# Fitting a minibinder to a bacterial carboxypeptidase regulatory-like domain

How can a small helical protein grip a surface made largely of loops, where greasy side chains lie among charged ones? Covering nonpolar groups is favorable, but polar groups that lose their water need new partners. This is the problem posed by our target, a bacterial carboxypeptidase regulatory-like domain-containing protein.

Target sequence: MSRTFHCKRTPPTATCGVPLSRAFLYITLAFVTGCTGNDYPNITYPVSGRVQTSDGKPAAFVRVTLHSSKLVSEGDPFRPSAMTDDDGVFQLTTYETHDGAPAGSYAVTFRWAKPQKTLFDPIPKDKLRNRFALPTDTSLRCEITEAETQNIGIFKIDTKKLTIERVQP

Starting binder, 81 residues: DDDEDDASEAIKIYEKIFKALQKILKKLVDEYKKNKDEGKRKKIKKKIKKIMKQMRRLIRKYKFDYQQEELLDKEYKELLN

The two are predicted to dock like this:
Amino acid sequence: MSRTFHCKRTPPTATCGVPLSRAFLYITLAFVTGCTGNDYPNITYPVSGRVQTSDGKPAAFVRVTLHSSKLVSEGDPFRPSAMTDDDGVFQLTTYETHDGAPAGSYAVTFRWAKPQKTLFDPIPKDKLRNRFALPTDTSLRCEITEAETQNIGIFKIDTKKLTIERVQP
Amino acid sequence: DDDEDDASEAIKIYEKIFKALQKILKKLVDEYKKNKDEGKRKKIKKKIKKIMKQMRRLIRKYKFDYQQEELLDKEYKELLN
Repeated sequence: MSRTFHCKRTPPTATCGVPLSRAFLYITLAFVTGCTGNDYPNITYPVSGRVQTSDGKPAAFVRVTLHSSKLVSEGDPFRPSAMTDDDGVFQLTTYETHDGAPAGSYAVTFRWAKPQKTLFDPIPKDKLRNRFALPTDTSLRCEITEAETQNIGIFKIDTKKLTIERVQP
Repeated sequence: DDDEDDASEAIKIYEKIFKALQKILKKLVDEYKKNKDEGKRKKIKKKIKKIMKQMRRLIRKYKFDYQQEELLDKEYKELLN
């Protein structure tokens, strides 16, 4: 119910009794966020995780992507994805920054390369040698639930063996 | 041919075509920037837009997460200015 994108469920209703100055602030935020919201094809649930090398060091610039098993005939399917930061942390985006992913079952793919800076730069070489780049290349899977927040664990990359293992939370 | 080889082939095909379009586009953009003749610039700009459209179709067909569509949009925006 609270996952609908209706302006009628804005914080000002839930904050009845807030001082005038705080009520004014909430009204301003509601106009910016609630009234300009878009209807997306799927409800998303926030999802985070982490990528490390097998020795426990963070792996930055790893693109993590979820591929739904139901993508076959839907036209332009959603593709939850994120790039890991310097701490190896990722937060998935589907439609809007860090909105997560729709509930369901996914194959997980990885590409480890700094992004191109310009359209004319060479395509960066994947440190994983494209071994995990496509959903048919990996046995790694995850389930996304309707939780308000969820962590899909730590993905450990062994750079010598070129393997990825999921350590569940 | 197993599934792993087929996936690797798709990436190879994508990168080969992308590099070819990238090379053509770079040449046209460099010609556009050098040319002072408004008539020639107009013709070159039209060719640039056609190549960018082909690149976007390629990017969207394969749906690899190389973040290249953002770079393409940036170049298109600069071309319109």

All structures and binding effects here are model predictions, not experimental findings. Each mutant carries one change to the binder and is compared with the reference, the best design so far.

## 1. E to I at position 15

Problem: Binder E15, in helix 1, rests against target I123. With I here, would predicted binding get stronger?

Solution: No, it stays about the same. I15 also meets I123, suggesting that this contact needs no charge and gains little from a greasier partner.

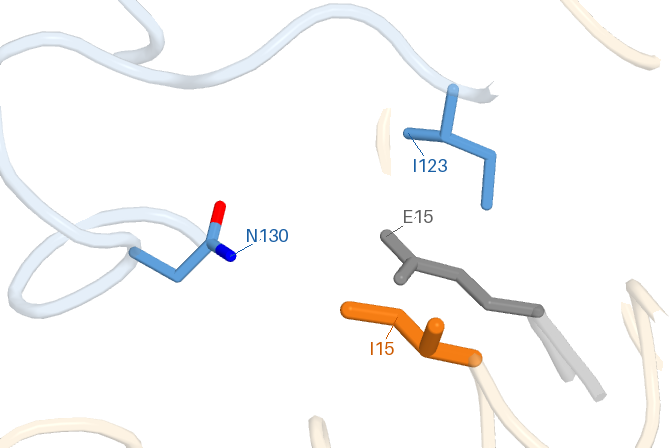
E to I at position 15 near target I123 and N130, with the old side chain gray, the new one orange and target residues blue. Here and below, any dashes link polar atoms that lie close in one sampled model; the text counts only contacts that most of the models share.

## 2. Y to R at position 66

Problem: Binder Y66, in the loop between helices 2 and 3, lies against target R111 and I123. Is the R mutant predicted to bind worse than the reference?

Solution: No, it is roughly equivalent. The binder shifts, and R66 hydrogen-bonds to the target backbone at R79, T93 and T94, while binder D65 pairs with target R111. These polar links may offset the lost ring contacts.

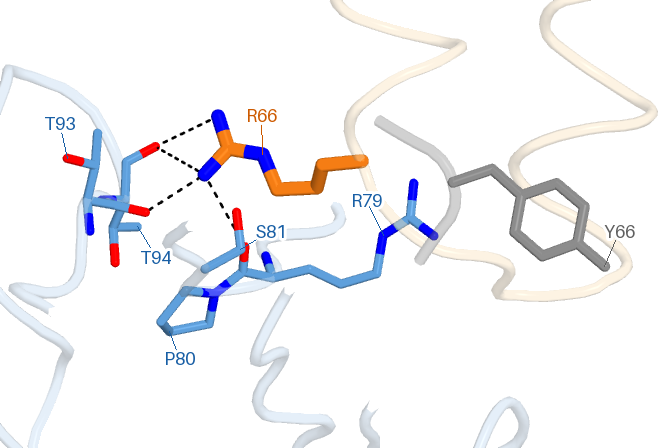
Y to R at position 66, with the old binder overlaid on the new pose, near target R79, P80, S81, T93 and T94.

## 3. V to S at position 29

Problem: Binder V29, in helix 1, touches target F120. Does S improve the modelled fit?

Solution: No, predicted binding is essentially unchanged. S29 makes no lasting target contact, so the V29 contact is probably dispensable.

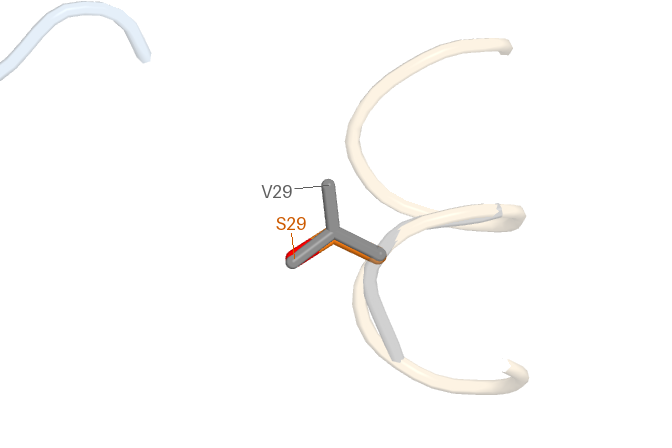
V to S at position 29, with the old binder overlaid on the new pose and no target residue near enough to draw.

## 4. S to P at position 8

Problem: Binder S8, in the loop before helix 1, has no consistent target contact. Is the P mutant likely to gain or lose affinity?

Solution: It is predicted to gain, and becomes the reference. P8 settles against target L134 as binder A7 leaves it, and binder D6 forms a salt bridge with target R131. Proline's ring plausibly covers the leucine while stiffening the loop.

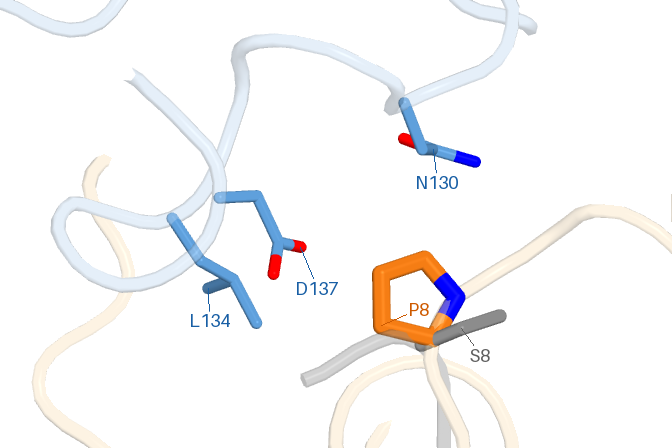
S to P at position 8, near target N130, L134 and D137.

## 5. Q to Y at position 68

Problem: Binder Q68, in helix 3, hydrogen-bonds to target Q116. Is Y expected to enhance or reduce affinity?

Solution: It is expected to reduce it. Y68 still bonds to Q116, but the binder moves, and its K63 and F64 lose hold of target R79 and L134, respectively. The ring may be too bulky for the original pose.

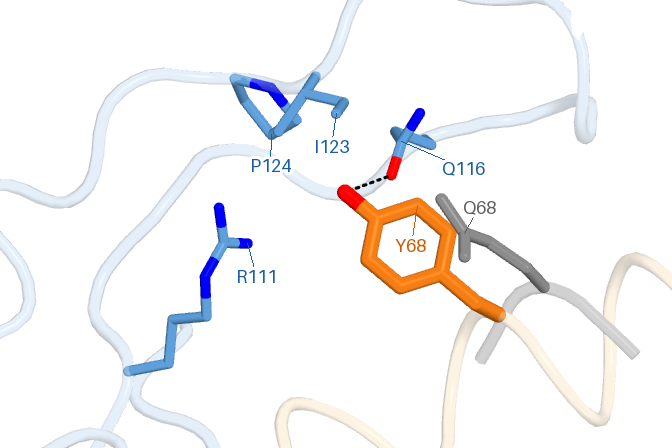
Q to Y at position 68, near target R111, Q116, I123 and P124.

## 6. P to F at position 8

Problem: Binder P8 sits against target L134. Would F in this loop strengthen predicted binding?

Solution: No, it weakens instead. F8 lies against target N130 and R131 rather than L134, and the salt bridge from binder D6 to R131 disappears. Compactness or rigidity seems to matter more here than greasy area.

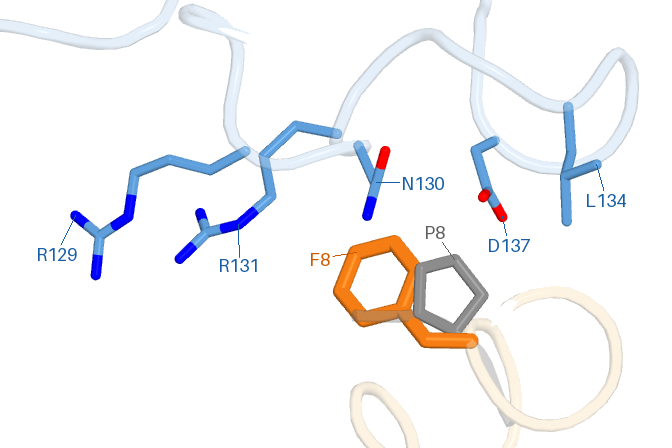
P to F at position 8, near target R129, N130, R131, L134 and D137.

## 7. K to M at position 63

Problem: Binder K63, in the loop after helix 2, hydrogen-bonds through its backbone to target R79. Is the M mutant predicted to bind worse than the reference?

Solution: Yes, it is worse. M63 only grazes target R111, and the R79 bond is gone. A nonpolar side chain may position this loop less favorably.

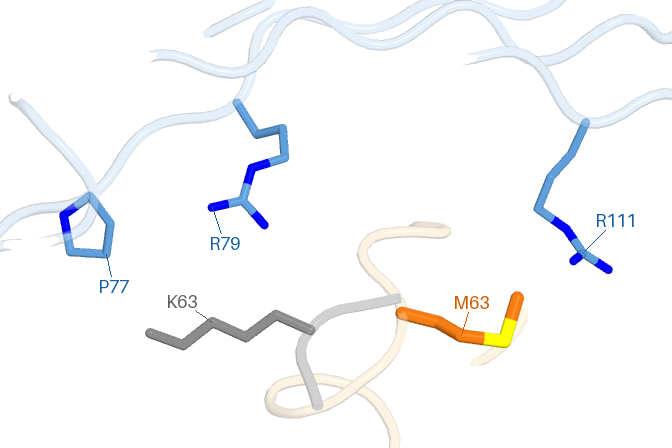
K to M at position 63, near target P77, R79 and R111.

## 8. Q to R at position 22

Problem: Binder Q22, in helix 1, hydrogen-bonds to the target backbone at L119 and D121 and touches F120. Does R improve the modelled fit?

Solution: No, predicted binding worsens. R22 keeps those bonds, but the pose shifts, and binder Y66 parts from target R111. The longer side chain may satisfy the same backbone only by displacing the binder.

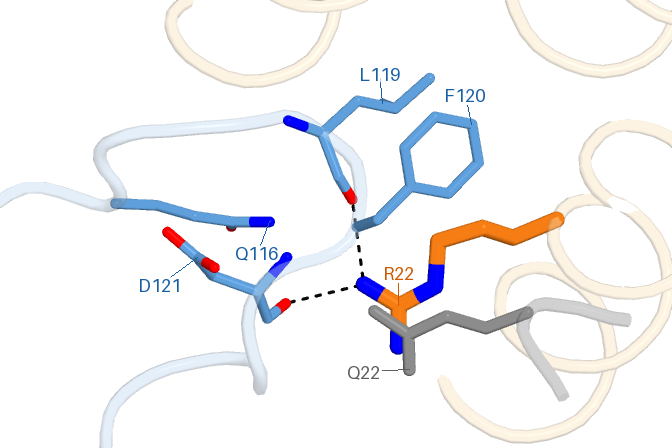
Q to R at position 22, near target Q116, L119, F120 and D121.

## 9. L to M at position 71

Problem: Binder L71, in helix 3, nestles against target Q116, T118 and L119. Is the M mutant likely to gain or lose affinity?

Solution: It is predicted to lose a great deal. M71 touches the same residues, so the contacts do not explain the drop. Perhaps branched leucine fills the space better than flexible methionine.

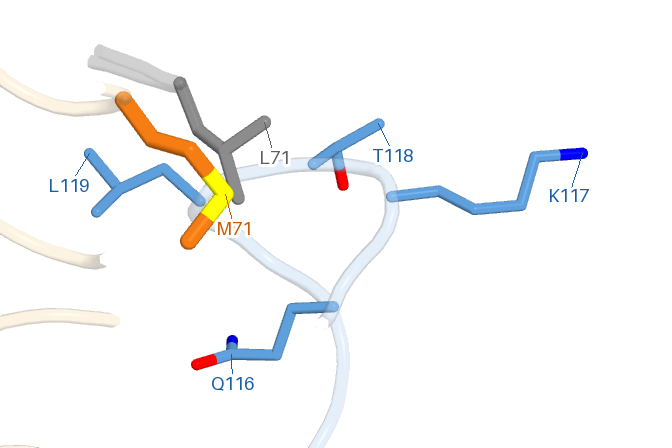
L to M at position 71, near target Q116, K117, T118 and L119.

## 10. A to P at position 10

Problem: Binder A10, at the start of helix 1, makes no persistent target contact. Is P expected to enhance or reduce affinity?

Solution: It is expected to enhance it, and this mutant becomes the reference, keeping P8. P10 reaches target L134, and binder Q67 now meets target P115. Proline is often tolerated in a helix's first turn, and here it probably adds nonpolar cover for L134.

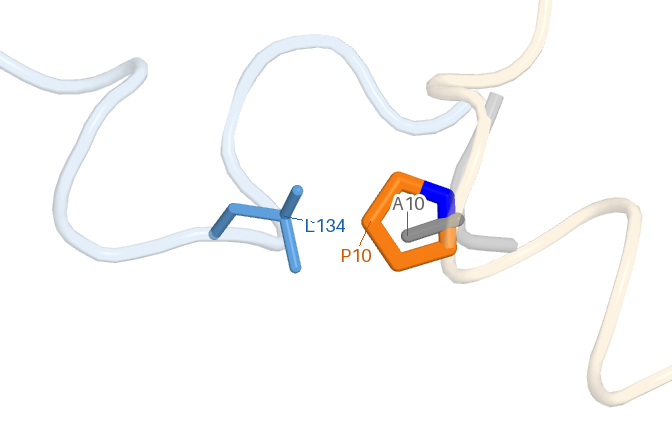
A to P at position 10, near target L134.

## 11. K to Q at position 63

Problem: Binder K63 links its loop backbone to target R79. With Q here, would predicted binding get stronger?

Solution: No, it stays about level. Q63 also hydrogen-bonds to R79. Taken with the M mutant, this suggests that the link matters more than the positive charge.

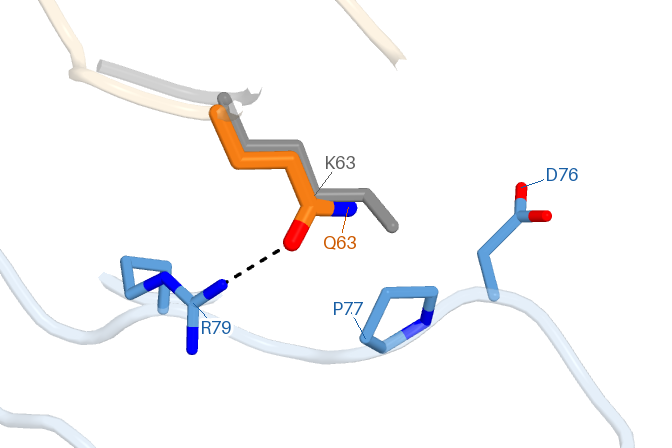
K to Q at position 63, near target D76, P77 and R79.

## 12. D to Y at position 3

Problem: Binder D3, in the N-terminal loop, just brushes target K125. Is the Y mutant predicted to bind worse than the reference?

Solution: No, it is comparable. Y3 lies along target K125, D126 and R129, hydrogen-bonding to N130 and the D126 backbone. The cost of ordering a loose tail, or binder F64 leaving target L134, may cancel these gains.

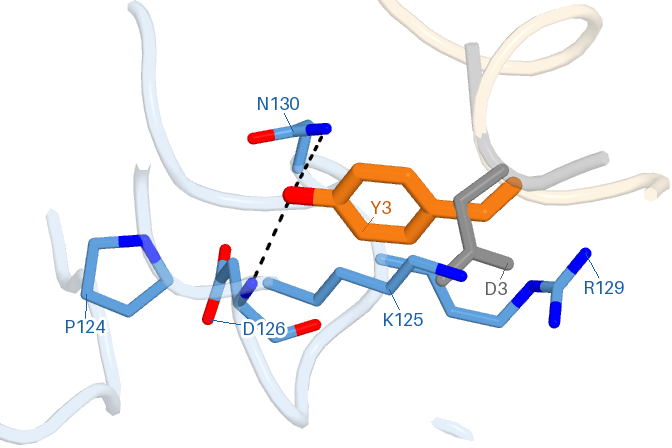
D to Y at position 3, near target P124, K125, D126, R129 and N130.

## 13. E to Y at position 15

Problem: Binder E15 contacts target I123 from helix 1. Does Y improve the modelled fit?

Solution: No, predicted binding worsens sharply. Y15 still touches I123, but the binder shifts: its D65 trades target R63 and S81 for R111, and its Y66 moves from target R111 to R79. Since I is tolerated here, the ring's bulk is the likely cause.

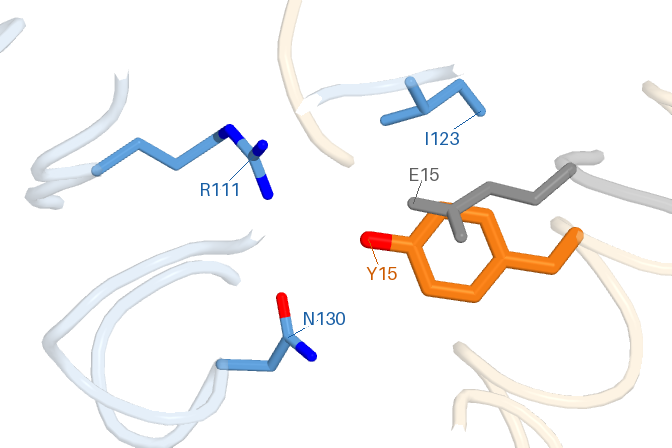
E to Y at position 15, near target R111, I123 and N130.

## 14. F to Y at position 18

Problem: Binder F18, in helix 1, leans on target I123. Is the Y mutant likely to gain or lose affinity?

Solution: It is predicted to lose. Y18 keeps that contact and adds hydrogen bonds to target Q116 and the L119 backbone, so contacts alone do not account for the loss. The bonds may not repay stripping water from the hydroxyl.

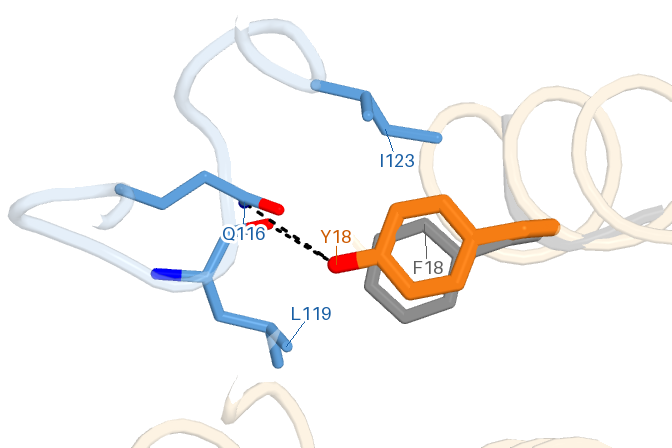
F to Y at position 18, near target Q116, L119 and I123.

## 15. F to A at position 64

Problem: Binder F64, in the loop after helix 2, rests on target L134. Is A expected to enhance or reduce affinity?

Solution: It is expected to reduce it greatly. A64 bonds through its backbone to target R79 but misses L134. Binder D65 also loses target S81, and binder Y66 loses target R111 and I123, suggesting that the F64 ring braces the whole loop.

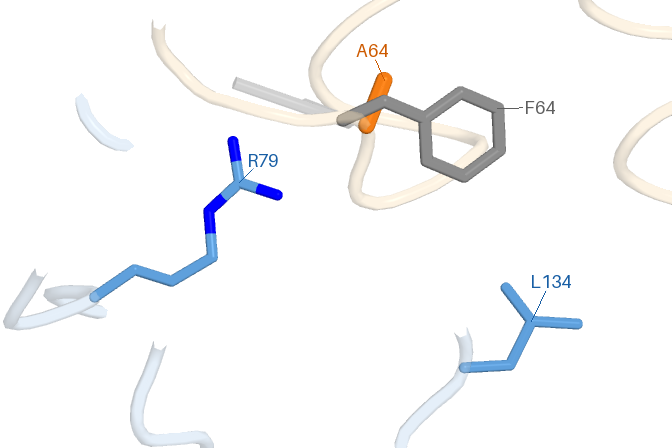
F to A at position 64, near target R79 and L134.

## 16. Y to L at position 66

Problem: Binder Y66 spans target R111 and I123 from the same loop. Would L strengthen predicted binding?

Solution: No, it weakens drastically. L66 merely skims target S81, which loses its hydrogen bond to binder D65. Leucine apparently offers neither tyrosine's broad ring nor arginine's compensating polar links.

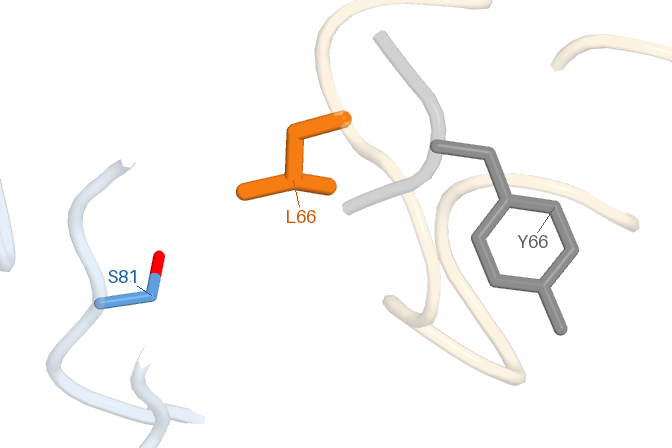
Y to L at position 66, with the old binder overlaid on the new pose, near target S81.

## What this target wants from a binder

The best design is mutant 10, which carries S to P at position 8 and A to P at position 10. It is predicted to bind better than the start, with a confidently modelled interface.

Final binder: DDDEDDAPEPIKIYEKIFKALQKILKKLVDEYKKNKDEGKRKKIKKKIKKIMKQMRRLIRKYKFDYQQEELLDKEYKELLN

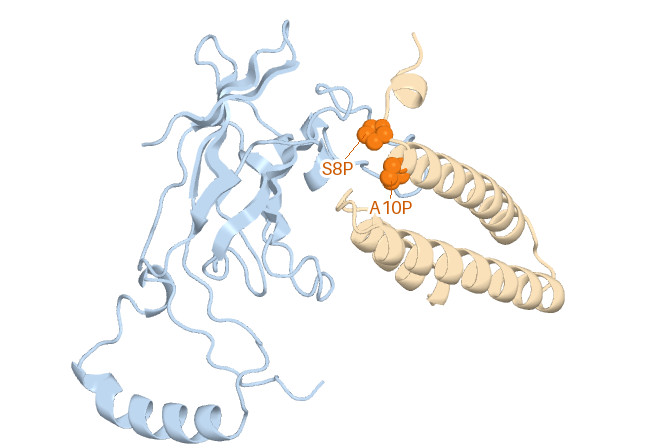
The whole final complex, with the target pale blue, the binder pale orange and side chains that differ from the start as orange spheres.

The predictions favor nonpolar cover for target L134, from prolines at binder positions 8 and 10 and a large ring at 64. Around target I123, they favor F at binder position 18, Y at 66 (though R does as well in a shifted pose) and a moderately sized side chain, E or I, at 15. Along target Q116 to D121, they favor branched L at binder position 71 and hydrogen-bonding Q at 22 and 68. Binder position 63 does best with a polar residue, K or Q, that keeps a bond to target R79.

Binder L25, K26, M55, L72 and E75 surround target L119 and F120, and binder D65 pairs with target R63, but these positions remain untested. Binder positions 3 and 29 tolerate the changes tried.

The predictions argue against extra bulk at binder positions 8, 15, 22 and 68, a hydroxyl at 18, methionine at 63 or 71, and smaller aliphatic replacements for the rings at 64 and 66. Added hydrogen bonds alone do not ensure stronger predicted binding.